# Fitting a minibinder to a mixed polar and nonpolar surface

A surface that mixes exposed nonpolar groups with charges of both signs poses a double problem: a binder must cover the former without depriving the latter of water or a polar partner. The target, a two-component system response regulator from Chloroflexota (possibly a single domain of it), presented such a surface across its helices and a neighbouring strand.

Target sequence: MRGNKILVVDDEPNIVRSLAFVFNKEGYQVSIAENGEEAMEMIRGSKPDILILDVMMPHKNGYDVCQEIKSDPGLKDIHVLMLTAKGQKGDREAALARGADEYISKPFSPIQVLDRVKELLT

Starting sequence of the 70-residue minibinder: GESSFMSDEDLRFFVRFFRKRMKRKGMTKEELLDEAESTFRYMARTFGGEISEEELREILRKFKEFVEED

Predicted structure:
């Protein structure tokens, strides 16, 4: 668990920084991307073990990123945890259809996300 | 790092993050410090319980010192 590389992707500054803080405090190697294009650059430059990926981002959204990762043989083993919008019909199904390994609907706490990641790594 | 809400190691993580962001966005140091304060206030409310304004000011003072290191 310690030493695992986590990339957190969200265009909401307080959310992404809070998540990064929580994971950094637990000893993970944490990086932050603030949009989907930056996320793909970072993923290809240094493949993470876990991707925490917000869905609702402008331009290249979380579904686009997830689909791109899962369609690439070199990247498809990245474990993708998607952060989805609350109450949207089909959001869970859309995430899973694109190959997401897990999802958490908003609202969430950073600790909830950390706990879910710990479960995925065991 | 100490056993406070924000250890030295936590602060150095954010120094690295904000330095990269300042470079990417063409931010002034003032803009960086303002953004960091906003972030740390948000995180204090989320994780820090009832940290005092005095504690937050100390965190920010230490953060600024680390940003100035090179």
């Amino acid at each position: 668990m310690r030493g695992n590389k986590i990339l957190v992707v969200d265009d909401e500054p307080n959310i992404v920084r809070s998540l990064a803080f929580v994971f950094n405090k637990e000893g993970y190697q944490v990086s932050i991307a603030e949009n989907g294009e930056e996320a793909m650059e970072m993923i290809r430059g240094s493949k993470p073990d876990i991707l925490i990926l917000d869905v609702m981002m402008p331009h290249k959204n979380g579904y686009d990123v997830c689909q791109e990762i899962k369609s690439d043989p070199g990247l498809k083993d990245i474990h993708v945890l998607m952060l989805t919008a609350k109450g949207q019909k089909g959001d869970r199904e859309a995430a899973l259809a694109r190959g997401a390994d897990e999802y958490i609907s908003k609202p969430f706490s950073p600790i909830q996300v950390l706990d879910r990641v710990k479960e995925l790594l065991t | 790092g100490e056993s406070s809400f924000m250890s030295d190691e936590d602060l150095r993580f954010f120094v690295r993050f904000f330095r990269k962001r300042m470079k990417r966005k063409g931010m002034t140091k003032e803009e960086l410090l303002d953004e960091a304060e906003s972030t740390f206030r948000y995180m204090a409310r989320t994780f820090g319980g009832e940290i005092s304004e005095e504690e937050l000011r100390e965190i920010l003072r230490k953060f600024k010192e680390f940003v100035e290191e090179d």

All structures and binding outcomes described here were predicted by a computational model, not measured.

At the start, binder F5 and M6 in the N-terminal loop, D10 and F14 in helix 1, and M43 and F47 in helix 2 gathered around target F21. Binder D10, R21 and E35 formed salt bridges with target K25, E34 and R17, respectively. Each design was made from the best one so far, called the parent, and every change was in the binder.

## The target's strand and helices

F17L was predicted to boost binding. In binder helix 1, the phenylalanine had lain against target R17 and the strand residue I32, whereas leucine kept only I32. Elsewhere, binder R24 gained packing against target E38, and binder T39 a hydrogen bond to target N14. The smaller side chain may have let the helices settle more comfortably. This design became the parent.

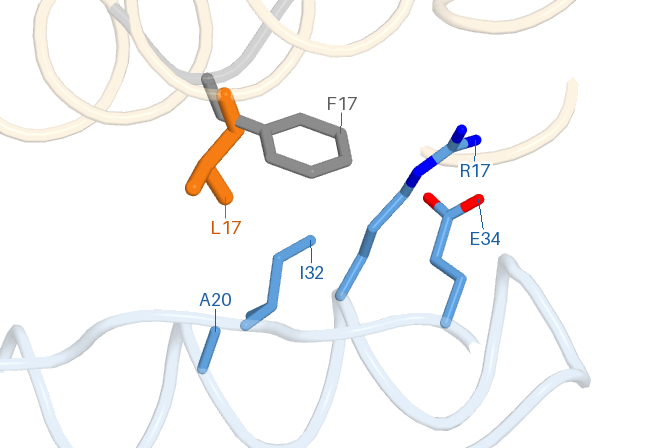
F17L beside target R17, A20, I32 and E34, with the old side chain gray, the new one orange and target residues blue, as in all close-ups. Here and below, any dashes link polar atoms that lie close in one sampled model; the text goes by what most predictions agree on, which may be fewer bonds.

With Y42R+F47K, computed binding went down sharply. In helix 2, binder Y42 had rested on target N14, and binder F47 had covered a largely nonpolar patch of target S18, F21, V22, P110 and I111. The variant could not be placed reliably. A charge on that patch was plausibly costly, but the effects of the two changes could not be separated.

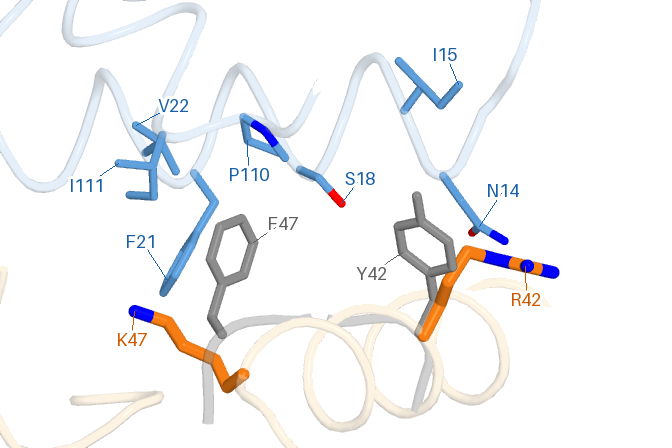
Y42R+F47K laid onto the parent's pose, with target N14, S18, F21, V22, P110 and I111.

F47S gave a poorer predicted binder. Serine made no lasting contact with the patch that the ring had covered, and neighbouring binder T46 lost its packing against target P110. A short polar side chain probably left this surface exposed, and the parent was kept.

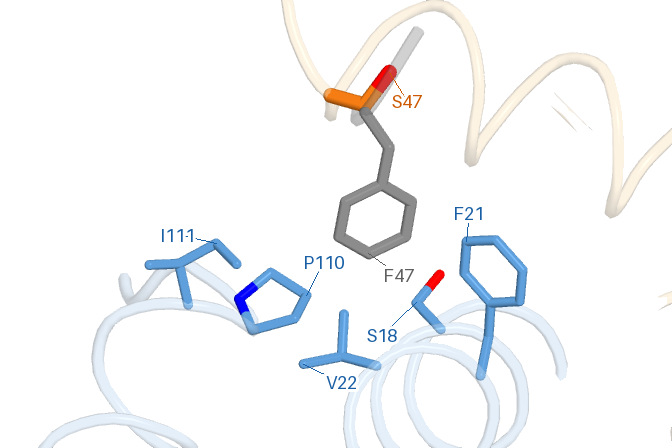
F47S with target S18, F21, V22, P110 and I111.

## Binder position 13 and the N-terminal loop

The predicted effect of F13H was strongly negative. From helix 1, the phenylalanine had spanned target A20 and N24 on a helix and V30 on the strand; with histidine, no dependable binding arrangement emerged. Histidine is aromatic but smaller and more polar, which suggested that a flat ring alone was insufficient here.

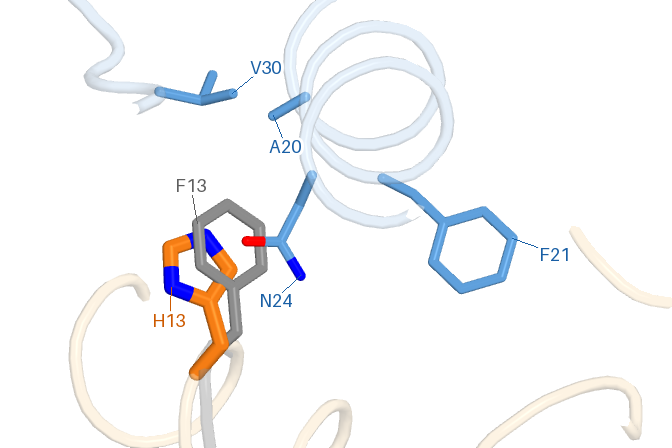
F13H superimposed on the parent's pose, with target A20, F21, N24 and V30.

F13E was expected to reduce affinity greatly. The ring's packing against target A20, N24 and V30 gave way to an uncertain placement of the whole binder. A carboxylate is costly to remove from water, and the target's alanine and valine side chains presumably offered nothing in return.

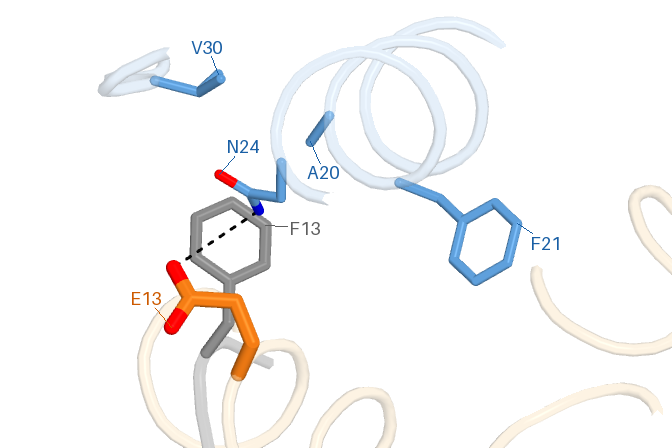
F13E with target A20, F21, N24 and V30.

Computed binding went down with F5Y. This loop phenylalanine had only grazed target F21 and K25 in the parent, and tyrosine held no consistent contact. Binder R24 also lost its packing against target E38. These modest differences did not clearly explain the cost of an added hydroxyl.

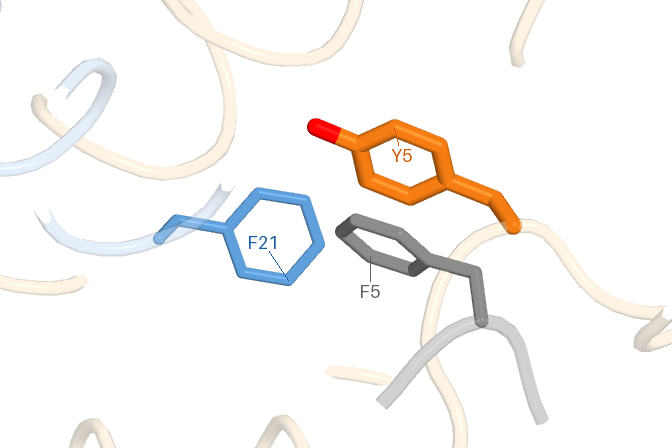
F5Y near target F21.

F5K+Y42I produced a much poorer predicted binder. It replaced the loop ring that brushed target F21 and K25 and the helix 2 ring that lay on target N14, and the resulting complex was too uncertain to interpret. Lysine may have been repelled by target K25, or the β-branched isoleucine may have fitted its helix poorly.

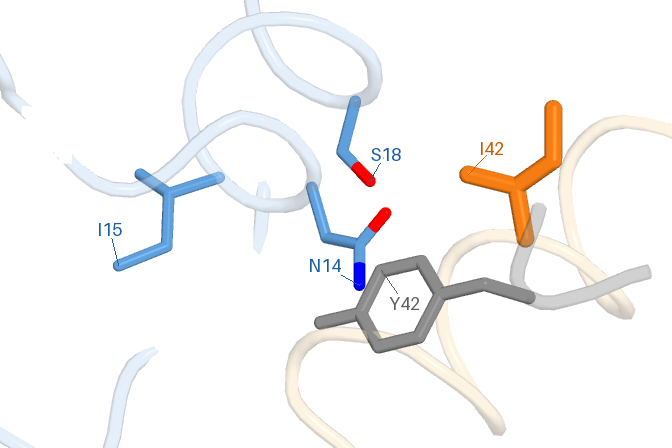
Y42I, from F5K+Y42I, with target N14, I15 and S18.

## Around target R17 and F21

M43S+F47S was predicted to diminish binding severely. Both original helix 2 residues had contacted target S18 and F21, with binder F47 extending to target V22, P110 and I111. The double serine variant found no reliable position. It fared worse than F47S alone, suggesting that nonpolar bulk at binder position 43 also contributed.

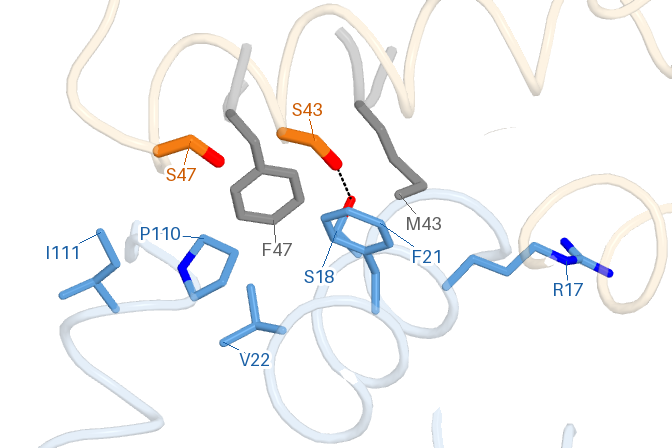
M43S+F47S with target R17, S18, F21, V22, P110 and I111.

For F14R, the predicted effect was large and negative. The helix 1 phenylalanine had packed against target R17 and F21, whereas the arginine variant yielded no trustworthy complex. The change probably both removed aromatic packing and brought a positive charge close to the target's own arginine.

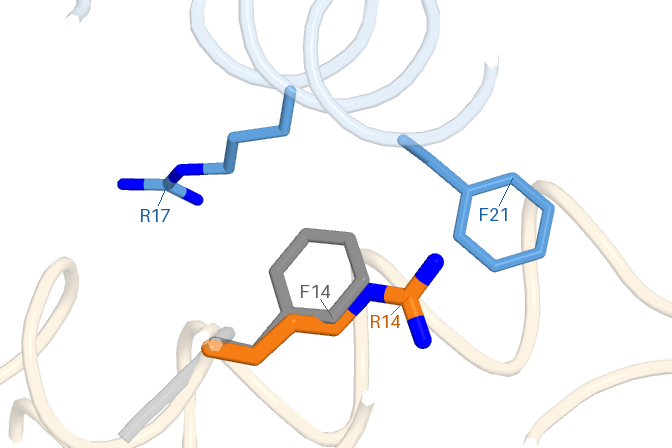
F14R laid onto the parent's pose, with target R17 and F21.

T39R sent computed binding far down. In helix 2, threonine had hydrogen-bonded to target N14 and R17 while nestling against the latter. No contacts could be assigned with confidence afterwards. A long cation likely suited neither the space nor the charge beside target R17.

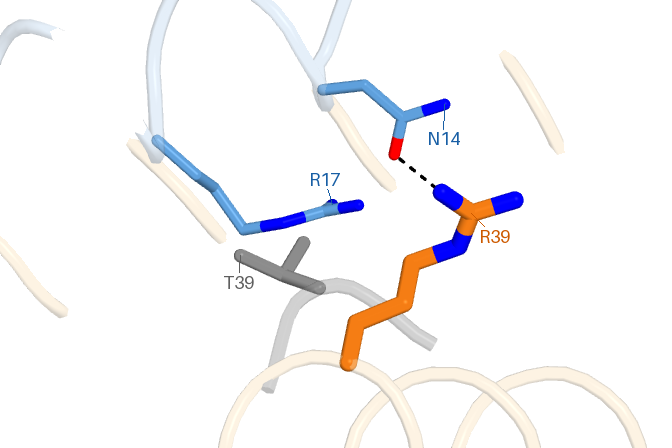
T39R with target N14 and R17.

F13K+F18I was a far poorer predicted binder. Along helix 1, binder F13 had covered target A20, N24 and V30, and binder F18 had leaned on target R17; the variant's placement was unresolved. The earlier polar replacements at position 13 made lysine a plausible cause, although the contribution of F18I remained unknown. The parent still carried only F17L.

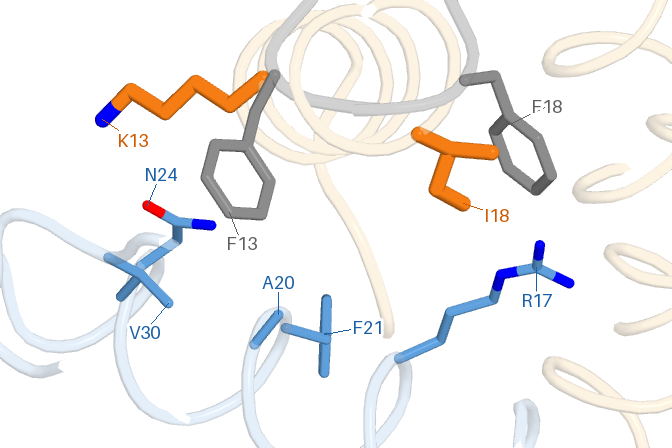
F13K+F18I with target R17, A20, F21, N24 and V30.

## The acidic patch and neighbouring surfaces

K20R+M43I was expected to enhance affinity. In helix 1, lysine had scarcely reached target M42, whereas arginine packed against target M42 and E38 and formed a salt bridge with E38. In helix 2, isoleucine preserved methionine's contacts with target S18 and F21.

Some contacts disappeared: binder F14 packing on target R17, a salt bridge from binder R24 to target E34, and the hydrogen bond from binder T39 to target N14. Arginine's broad, far-reaching charged group may have outweighed these losses, but neither change was tested alone. Both were carried into the new parent.

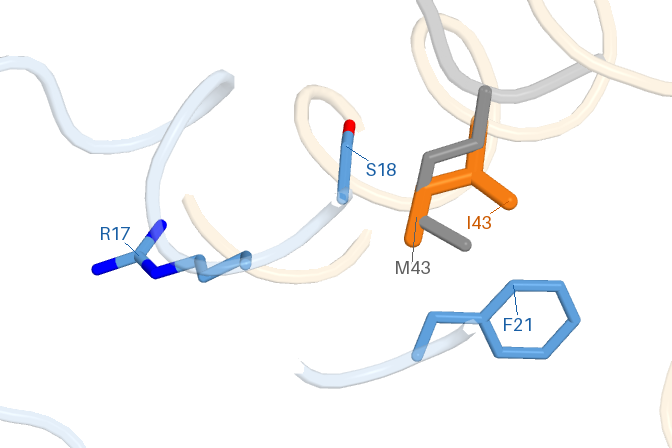
M43I, from K20R+M43I, with target R17, S18 and F21.

R21S+K25P was predicted to diminish binding greatly. Binder R21 in helix 1 had formed a salt bridge with target E34, despite lying near the like charge of target R17. Serine only skimmed target R17, I32 and E34, and proline lost the faint contact of binder K25 with target E34. Binder R24 stopped packing against target E38, while binder Y42 gained contact with target S18. The missing salt bridge, proline's tendency to disrupt helices, or both could have been responsible.

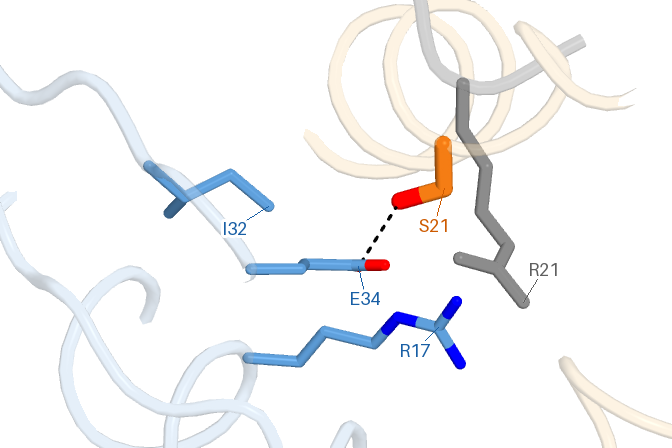
R21S, from R21S+K25P, with target R17, I32 and E34.

Computed binding went down steeply for F13V+S38R. Binder F13 had sat on target A20, N24 and V30, and binder S38 in helix 2 had lightly touched target N14. The variant could not be positioned with any certainty. Valine may have been too short to replace the ring, or arginine may have crowded target N14.

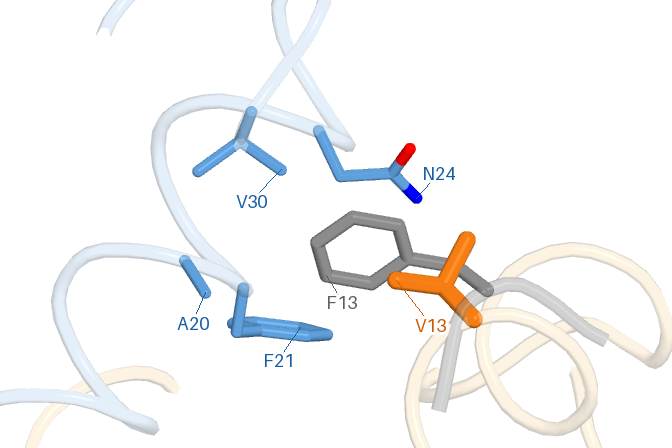
F13V, from F13V+S38R, with target A20, F21, N24 and V30.

## The patch at target P110 and the interface margins

F47L left computed binding about the same. Leucine retained target F21, V22 and P110 but not S18 or I111, and binder T39 regained its hydrogen bond to target N14. Set against F47S, this suggested that the patch needed nonpolar bulk more than aromaticity. The parent kept its phenylalanine.

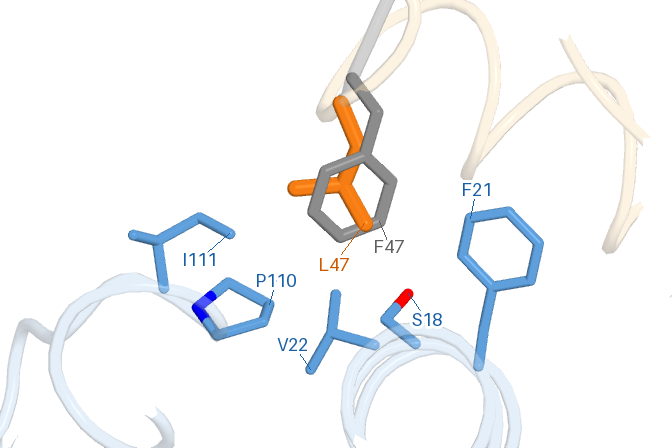
F47L with target S18, F21, V22, P110 and I111.

The predicted effect of E2P+G48I was positive. Neither loop position 2 nor position 48 in helix 2 made persistent contact with the target, before or after, and binder F47 lost contact with target S18. The contacts therefore did not explain the gain, although both replacements could have restricted backbone flexibility. The design became the parent.

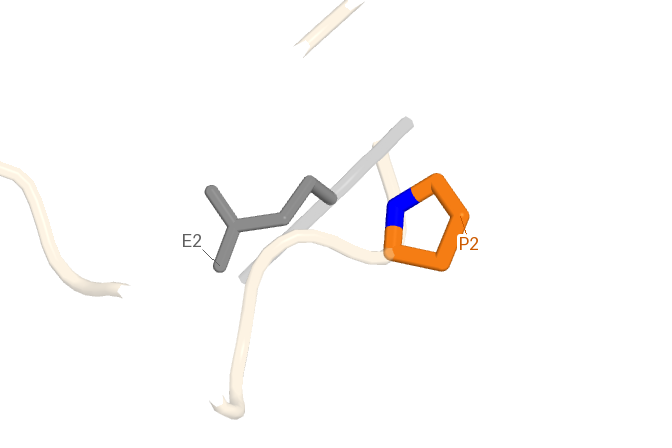
E2P, with the old binder laid onto the new pose and no target residue near enough to draw.

R16K+L17I was expected to leave affinity essentially unchanged. In helix 1, position 16 exchanged a marginal contact with target N24 for one with target V30, and isoleucine packed against target I32 as leucine had. Either aliphatic isomer seemed acceptable there, at least in this pairing. Neither change was retained.

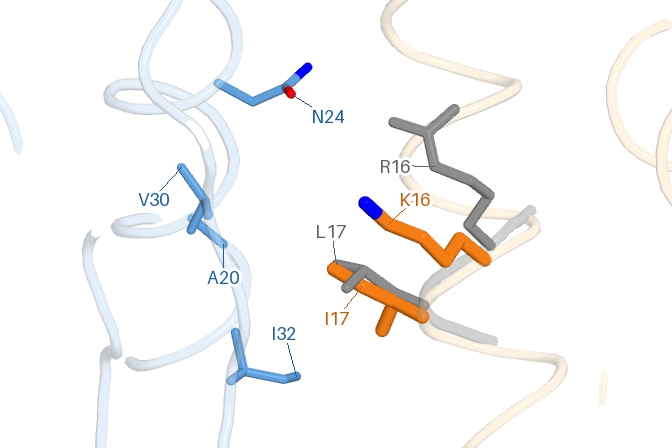
R16K+L17I with target A20, N24, V30 and I32.

R19L had a roughly neutral predicted effect and was not carried forward. Neither side chain at this helix 1 position engaged the target steadily, which probably explained why losing the charge mattered little.

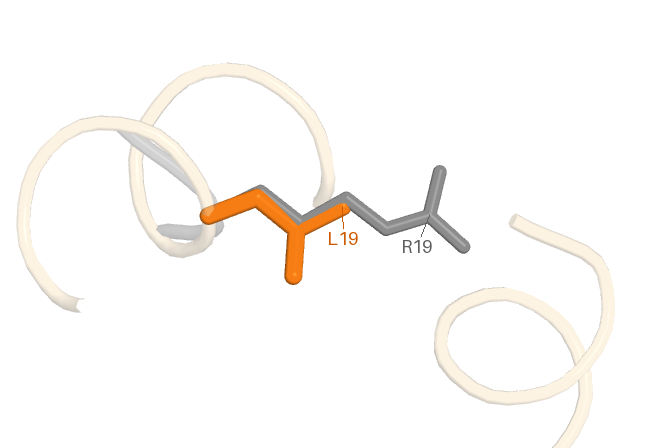
R19L, with no target residue close enough to be shown.

R20H+Y42R gave a much poorer predicted binder. Binder R20 had paired with target E38 and rested on target M42, whereas histidine merely brushed E38. Arginine at binder position 42 kept tyrosine's packing against target N14 and added a hydrogen bond, while binder I43 lost contact with target S18. Loss of the salt bridge with the shorter, mostly neutral histidine was a plausible cause, though Y42R could also have contributed.

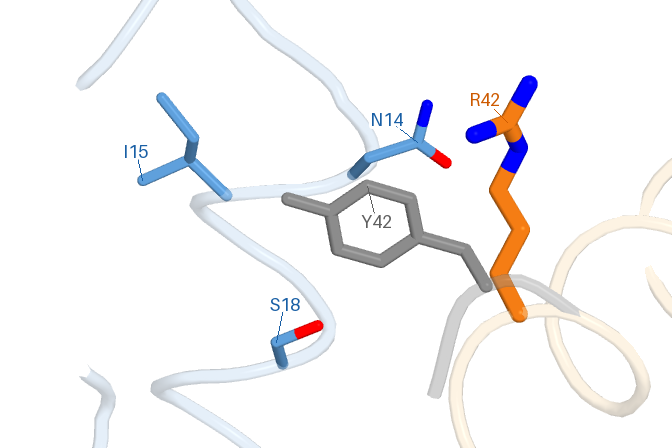
Y42R, from R20H+Y42R, with target N14, I15 and S18.

## The interface as a whole

The best design overall carried E2P+F17L+K20R+M43I+G48I. It was a far better predicted binder than the starting sequence, and its interface was modelled with confidence.

Final sequence: GPSSFMSDEDLRFFVRLFRRRMKRKGMTKEELLDEAESTFRYIARTFIGEISEEELREILRKFKEFVEED

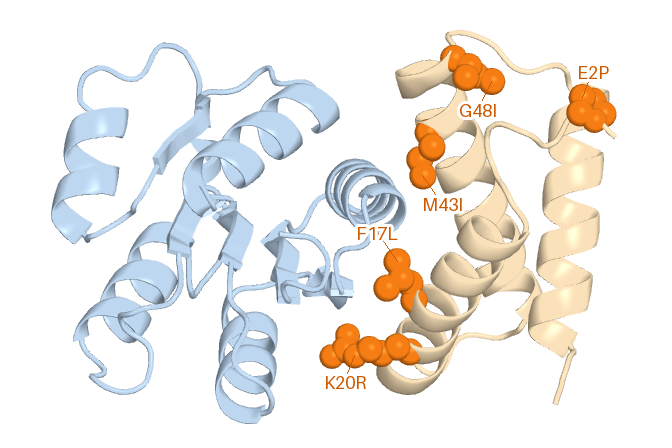
The whole final complex, with the target pale blue, the binder pale orange and side chains that differ from the start as orange spheres.

The predictions favored a nonpolar core, with binder F13 over target A20, N24 and V30, and binder F14 against target F21. They accepted phenylalanine or leucine at binder position 47, facing target F21, V22 and P110, and methionine or isoleucine at position 43. Leucine was preferred to phenylalanine at binder position 17, beside target I32, and phenylalanine to tyrosine at loop position 5.

Around that core, the favored design placed binder T39 and E35 against target R17, binder D10 against target K25, and binder R20, R21 and R24 toward the acidic target residues E34 and E38. Support for binder R20 and R21, and for keeping Y42 on target N14, came only from paired changes. The predictions argued against polar or charged replacements at binder positions 13, 14 and 47, against arginine at position 39 beside target R17 and, less certainly, against shortening the arginines at the acidic patch or putting proline into helix 1.